Side-chain swaps in a minibinder against a tail assembly chaperone

The target is a tail assembly chaperone from Paracoccaceae.

Target sequence: MQLNDILADAQDQDRGRDFELVDPLTGKPCGITLRIAGPDSATQHRARLALTDELAEMSDHDGRVSAADAEKARLNNLARCVLGWHILEDGKPLPFNHANVLRLLKGGQWVQAQVDAFAADRAAFKGERA

Starting minibinder sequence: SEEFRREVREVGEKAAEIAAEEDDPIEAAERLAEEILERIGDLSIELMKELLELEEFDAFAEKLGMSTFEALMTFFQLRAEWRRRRRQ

This is the structural model for those sequences.
């Protein structure tokens, strides 16, 4: 393995992979597709640094972070891993932006759990090598 | 500084050793915090950012089943405890 292989892999992970959400009640795809940046991507690297800064800023004078602030930081971090999507609201395409990604994530823990699991799964981003 | 980065790298190596020895994520994090305090004398946000650059720290969190968020929250909790003791 050479340095150019490592850099090319990180760049490929930054383009992302499509992931379709599964409805946990039916076990079937629900028609929502998210493009997720990989664990070794520049996008996730920036997200980790932003998470650290956000937690530091939210800390009180004793250095503690409230449960509500911690949850907000967690959701922001998950949202930063999402690069794009295909999702409808009232039959129309929903614009891709941070606020709308947060709306989707807040819609259910099953959404958050699937996004979190996929964004951490290095094997999912190694398709050409597998 | 170059010396600070060297100390951080050594802490990363210790993180790998701790993860191999300790199965409890909280106890592993406490041991790592103690190592940091012994070597560097501080639990700073800058230190945490430098640790996030290390593959050894990623491996530490992964072996213990901790997401990046969980690891950071544990670090902030330990830092808060340490800062409180220092004010006494």
């Amino acid at each position: 393995m050479q340095l150019n292989d490592i850099l090319a892999d990180a760049q490929d992970q930054d383009r992302g992979r499509d992931f379709e959400l599964v409805d946990p009640l039916t076990g079937k795809p629900c028609g929502i597709t998210l493009r997720i940046a990989g664990p070794d991507s520049a996008t996730q690297h920036r997200a980790r640094l932003a998470l650290t800064d956000e937690l530091a800023e939210m800390s009180d004078h004793d250095g503690r972070v409230s449960a509500a602030d911690a949850e907000k930081a967690r959701l922001n971090n998950l949202a930063r891993c999402v690069l794009g999507w295909h999702i409808l609201e009232d039959g129309k395409p929903l614009p891709f932006n941070h606020a709308n990604v947060l709306r989707l994530l807040k819609g259910g823990q099953w959404v958050q759990a699937q996004v979190d699991a996929f964004a951490a799964d290095r094997a999912a981003f190694k398709g050409e090598r597998a | 500084s170059e010396e600070f980065r060297r100390e951080v790298r050594e802490v990363g190596e210790k993180a790998a050793e701790i993860a191999a020895e300790e199965d409890d994520p909280i106890e592993a994090a406490e041991r790592l915090a103690e190592e940091i305090l012994e070597r560097i004398g501080d639990l700073s946000i800058e230190l945490m950012k430098e640790l996030l650059e290390l593959e050894e720290f990623d491996a530490f969190a992964e072996k213990l089943g901790m997401s990046t968020f969980e690891a950071l929250m544990t670090f902030f909790q330990l830092r808060a405890e340490w800062r409180r003791r220092r004010r006494q």

All structures and binding outcomes described here come from computation, and none has been measured.

The first trial, E53L in the binder's third helix, is predicted to improve binding. The glutamate forms a hydrogen bond with target H45, whereas the leucine rests against that histidine. A hydrogen bond at a protein surface competes with water and often yields little, so covering the ring with a nonpolar side chain may be the better use of this position. The E53L design becomes the parent sequence, the best design so far and the basis for further swaps.

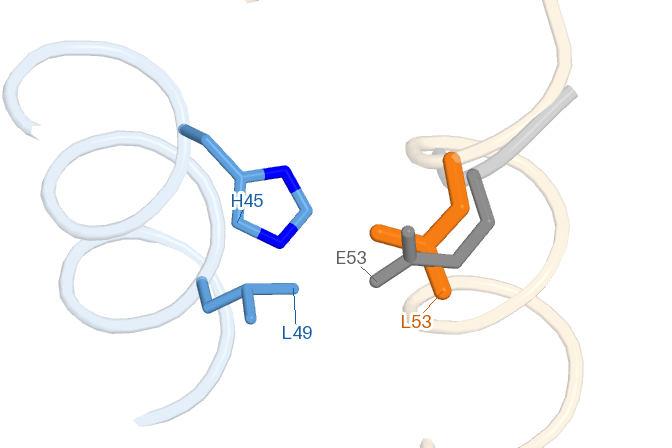
E53L beside target H45 and L49, with the old side chain in gray, the new one in orange and target residues in blue. Here and below, any dashes link polar atoms that lie close in one sampled model; a bond that most other predictions lack is treated as absent in the text.

With E62Y, in the binder's fourth helix, the design is expected to be a much weaker binder. E62 forms a salt bridge with target R122 in the parent sequence, while the tyrosine variant cannot be placed on the target with confidence. The swap removes a negative charge and adds a bulky ring, and either change could be responsible. The parent sequence keeps E62.

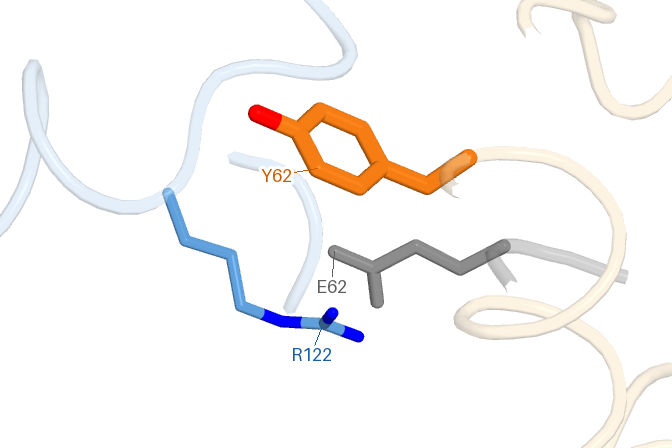
E62Y, shown with target R122.

M48V, in the third helix, is predicted to impair binding severely. Binder M48 has no lasting contact with the target, yet the variant yields no reliable model of the complex, so the contacts offer no explanation. Valine is shorter than methionine and less favorable in a helix, and it may disturb the binder's own structure here. The methionine stays.

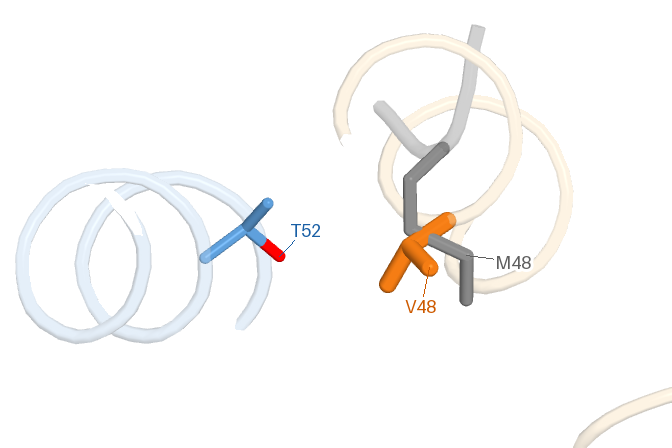
M48V, shown with target T52.

The next trial, M73K in the binder's fifth helix, is predicted to be very harmful. The methionine lies against target L55 and A70, both nonpolar, and with lysine the arrangement of the complex becomes uncertain. Lysine is similarly long and flexible but ends in a charge. Burying it here would probably cost its surrounding water without supplying an opposite charge in return, and M73 is retained.

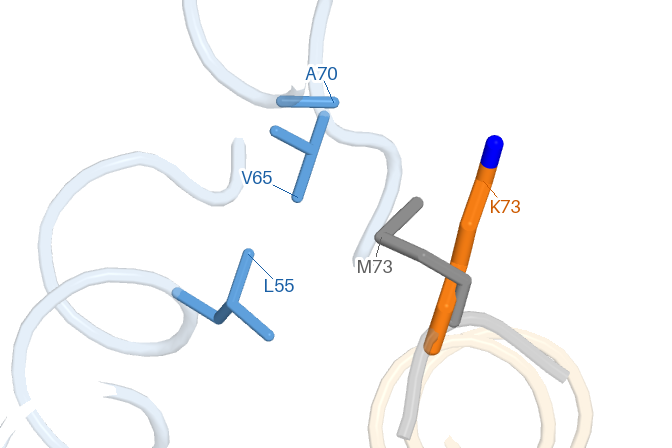
M73K, shown with target L55, V65 and A70.

One helical turn farther along, F76I is expected to give a far weaker binder. The phenylalanine covers target L55 and A56, while the isoleucine variant has no dependable bound position. Both side chains are hydrophobic, which suggests that size and shape matter too: a compact, branched side chain may be unable to span the surface that a flat ring covers. The swap is dropped.

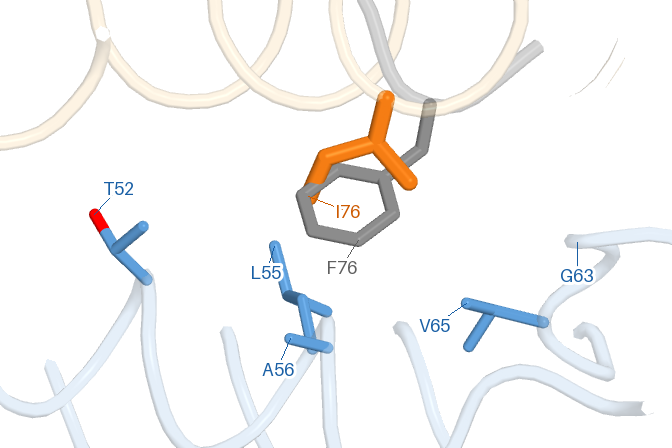
F76I, shown with target T52, L55, A56, G63 and V65.

Back in the third helix, K49Q is predicted to impair binding greatly. Binder K49 lies along target L49, T52 and D53 and forms a salt bridge with that aspartate. The glutamine variant cannot be modelled convincingly on the target. Lysine seems to do two jobs, offering a hydrocarbon stem for packing and a charged tip for pairing, and the shorter, neutral glutamine would do neither as well. The lysine remains.

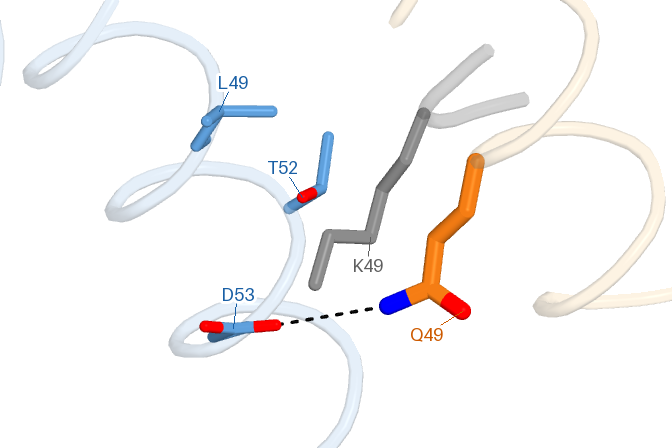
K49Q, shown with target L49, T52 and D53.

M73R is predicted to be very harmful. In place of the methionine's contacts with target L55 and A70, the result is again a complex of uncertain geometry. Arginine spreads its charge over a broader group than lysine does, but that group still needs water or polar partners. The two swaps together suggest that this nonpolar patch accommodates a positive charge poorly, and neither is carried forward.

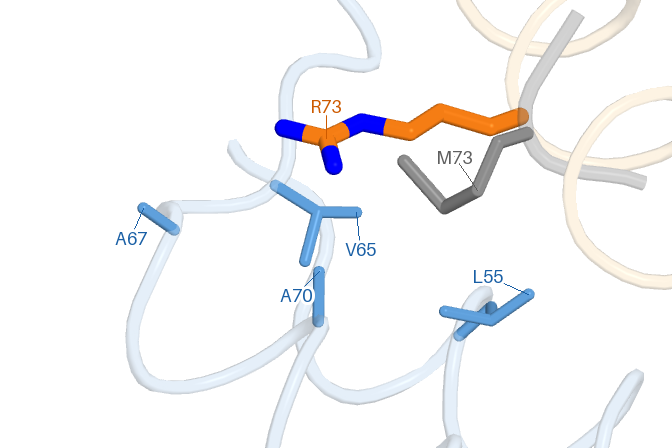
M73R, shown with target L55, V65, A67 and A70.

A16V, in the binder's first helix, is predicted to improve binding greatly. Neither alanine nor valine makes a steady contact with the target, and the interface changes occur elsewhere. The backbone of binder L52 gains a hydrogen bond to target R48, binder D58 gains a salt bridge with the same arginine, and binder E62 loses its salt bridge with target R122. The larger side chain may adjust how the binder's helices sit together, although the contacts do not reveal a mechanism. The E62 salt bridge is evidently dispensable in this arrangement. The parent sequence now carries A16V+E53L.

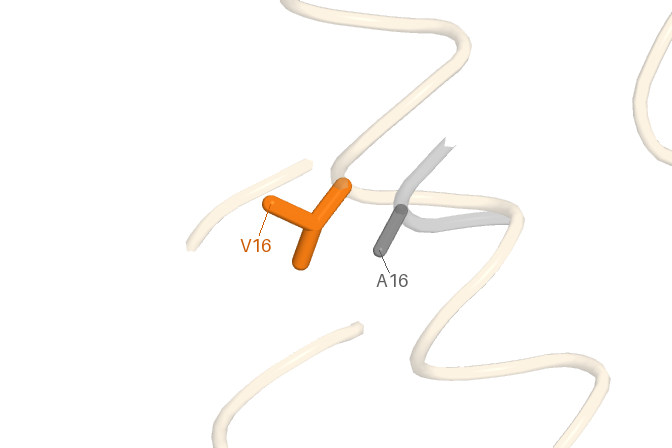
A16V, with no target residue close enough to be drawn.

The E55A variant, altered in the fourth helix, is expected to be a much weaker binder. Position 55 of the binder does not consistently touch the target before or after the swap. However, target R48 loses both its hydrogen bond to the binder's L52 backbone and its salt bridge with D58, while binder R87 gains a hydrogen bond to the backbone of target H61. The glutamate may help position this part of the binder or add to the negative charge near the target's arginines. It is kept.

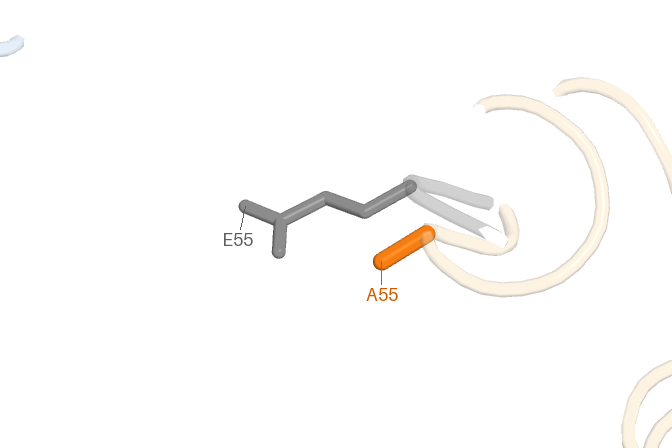
E55A, with no target residue close enough to be drawn.

Tried again, now with V16 present, K49Q is predicted to be very harmful. The lysine still meets target L49 and T52 and pairs with D53, and replacing it once more leaves the bound position unresolved. The same outcome in both backgrounds strengthens the inference that this site needs a long, positively charged side chain. The parent sequence is unchanged.

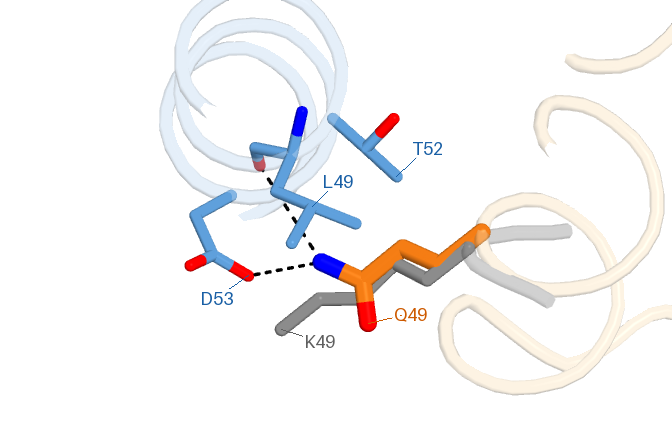
K49Q in the design carrying V16, shown with target L49, T52 and D53.

M73F is predicted to impair binding. The ring keeps the contact with target A70 but exchanges L55 for V65, and binder Q77 gains a hydrogen bond to the backbone of target V65. Phenylalanine does give a defined complex, unlike the charged replacements, which is consistent with a nonpolar site. Methionine nevertheless remains the choice, perhaps because its flexible chain can reach target L55 where a rigid ring cannot.

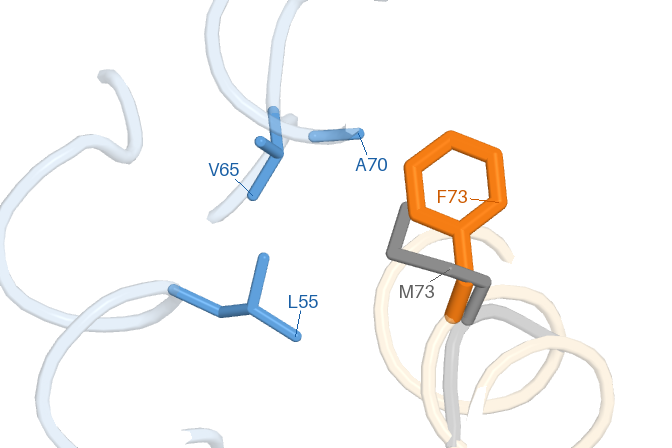
M73F, shown with target L55, V65 and A70.

With A80R, in the fifth helix, a far weaker binder is expected. The alanine sits against D62 and G63 in a target loop, and the arginine variant gives no trustworthy complex. A nearby aspartate might seem to invite a positive charge, but contact between alanine and glycine implies that the two backbones come close. Arginine probably lacks room, and it may also be repelled by target R64. A80 stays.

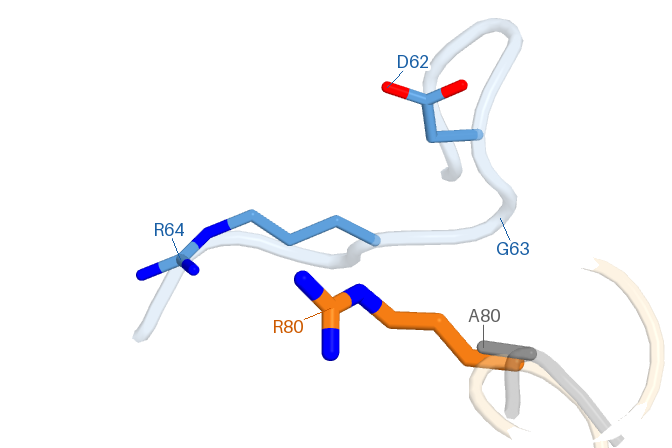
A80R, shown with target D62, G63 and R64.

The neighboring swap R79Q is predicted to impair binding severely. Binder R79 only grazes target D62 and G63, yet the glutamine variant cannot be confidently positioned. Such marginal contact does not account for so large an effect. The arginine might attract the acidic loop from a distance or stabilize the binder itself, and the parent sequence retains it.

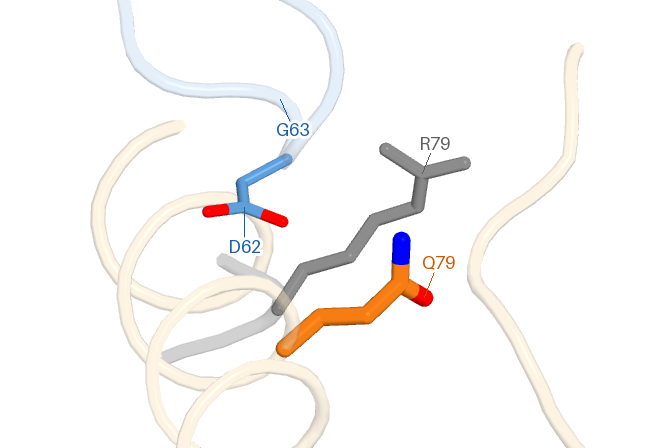
R79Q, with the variant laid onto the earlier design's pose, shown with target D62 and G63.

T68E, also in the fifth helix, is predicted to be harmful. The threonine only brushes target R48, whereas the glutamate lies against it and forms a salt bridge. At the same time, that arginine loses its bonds to the binder's L52 backbone and D58. The new carboxylate appears to compete for a residue that already has good partners, so the added salt bridge comes at a net cost. The swap is set aside.

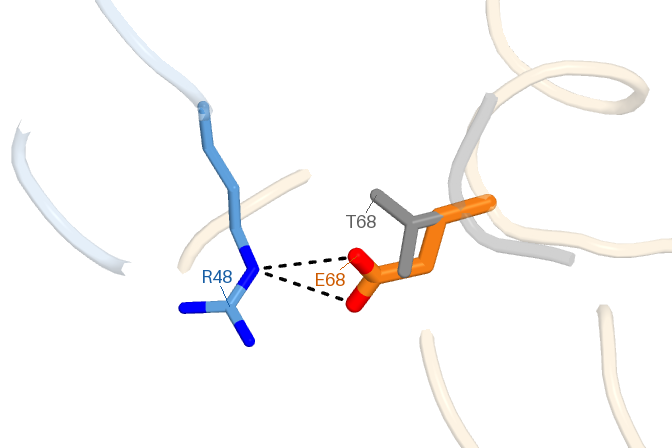
T68E, shown with target R48.

At the next position, F69Y is expected to make a much weaker binder. The phenylalanine contacts target L51, A70 and R74. Tyrosine keeps L51 and R74 and forms a hydrogen bond with the backbone of A70. Elsewhere, binder L53 parts from target H45, and target R48 loses its bonds to the L52 backbone and D58. Making room for the hydroxyl may shift the binder enough to spoil these other contacts. F69 is retained.

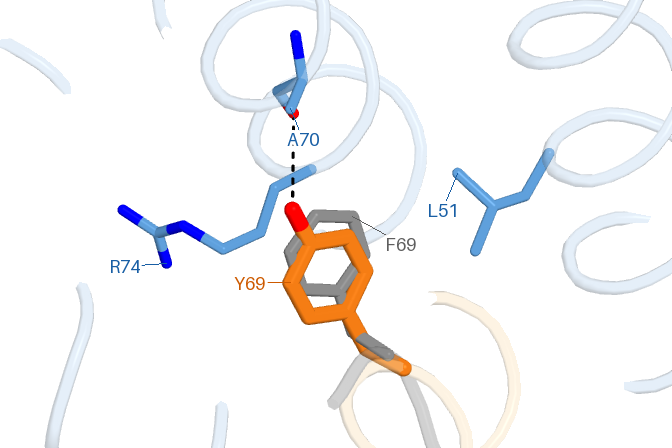
F69Y, shown with target L51, A70 and R74.

In the third helix, I45M is predicted to impair binding greatly. The isoleucine touches target A56, but the methionine contacts T52 instead, and binder F76 also loses its contact with A56. The branched isoleucine may both cover that alanine and help hold the aromatic ring against it, which a longer, more flexible chain seems unable to do. The parent sequence keeps I45.

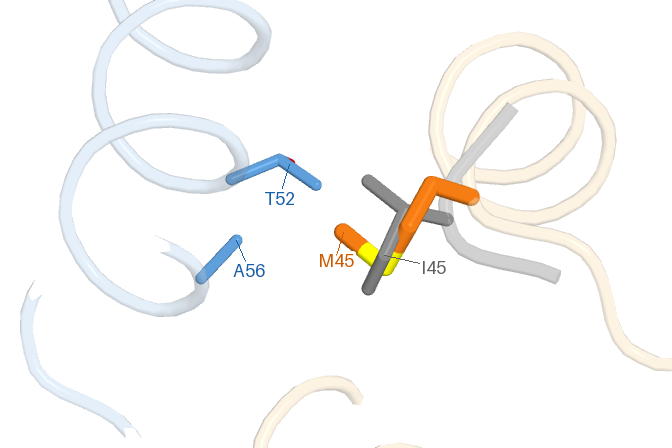
I45M, shown with target T52 and A56.

L52V, in the same helix, is predicted to be helpful. Like the leucine, the valine lies against target R48 and hydrogen-bonds to it through the backbone. Binder K49 now also packs against target D53, and binder L53 reaches target R48. The smaller side chain may let this helix settle closer to the target while preserving the existing interactions. The swap is kept.

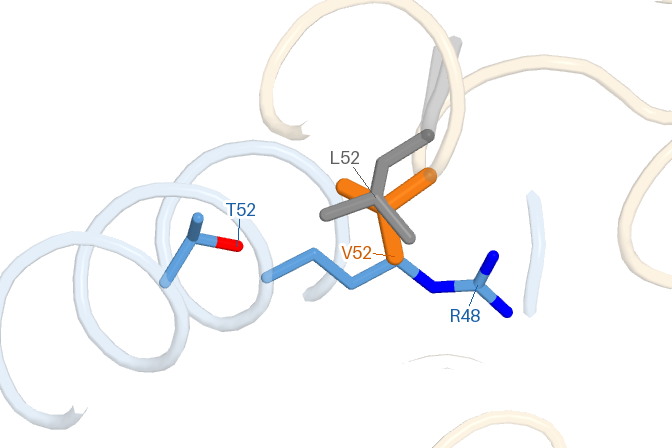
L52V, shown with target R48 and T52.

The best design overall carries A16V+L52V+E53L and is expected to be a much stronger binder than the starting design, with a confidently modelled interface.

Final minibinder sequence: SEEFRREVREVGEKAVEIAAEEDDPIEAAERLAEEILERIGDLSIELMKELVLLEEFDAFAEKLGMSTFEALMTFFQLRAEWRRRRRQ

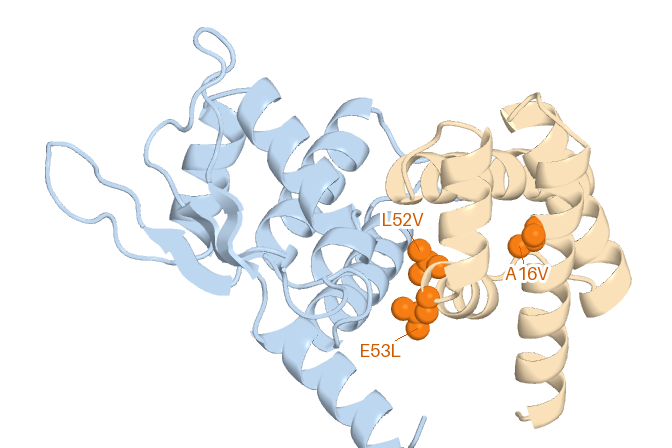
The whole final complex, with the target in pale blue, the binder in pale orange and the side chains that differ from the start as orange spheres.

The predictions favor a closely fitted nonpolar surface over target L51, L55, A56 and A70, supplied by binder I45, F69, L72, M73 and F76. The preferred side chains are a branched isoleucine at 45, unsubstituted aromatic rings at 69 and 76, and a flexible, uncharged methionine at 73. Leucine suits binder position 53, against target H45, R48 and L49, with the smaller valine beside it at 52. Position 80 appears to need a small residue where it meets the target loop.

Around this surface, the predictions favor specific charge pairs. Binder K49 pairs with target D53, and binder R87 with target D62. Target R48 is held by binder D58 and the backbone at 52, while target R122 pairs with binder E55 and D58 in the final model. Residues with little or no direct contact also count, with V16, M48 and R79 each preferred over the alternative tried.

The changes to avoid, on these predictions, are a positive charge at binder position 73, bulk at 80, loss of the charge at 49, 55 or 79, tyrosine at 62, and new polar contacts, as at 68 and 69, that come at the expense of the bonds already holding target R48.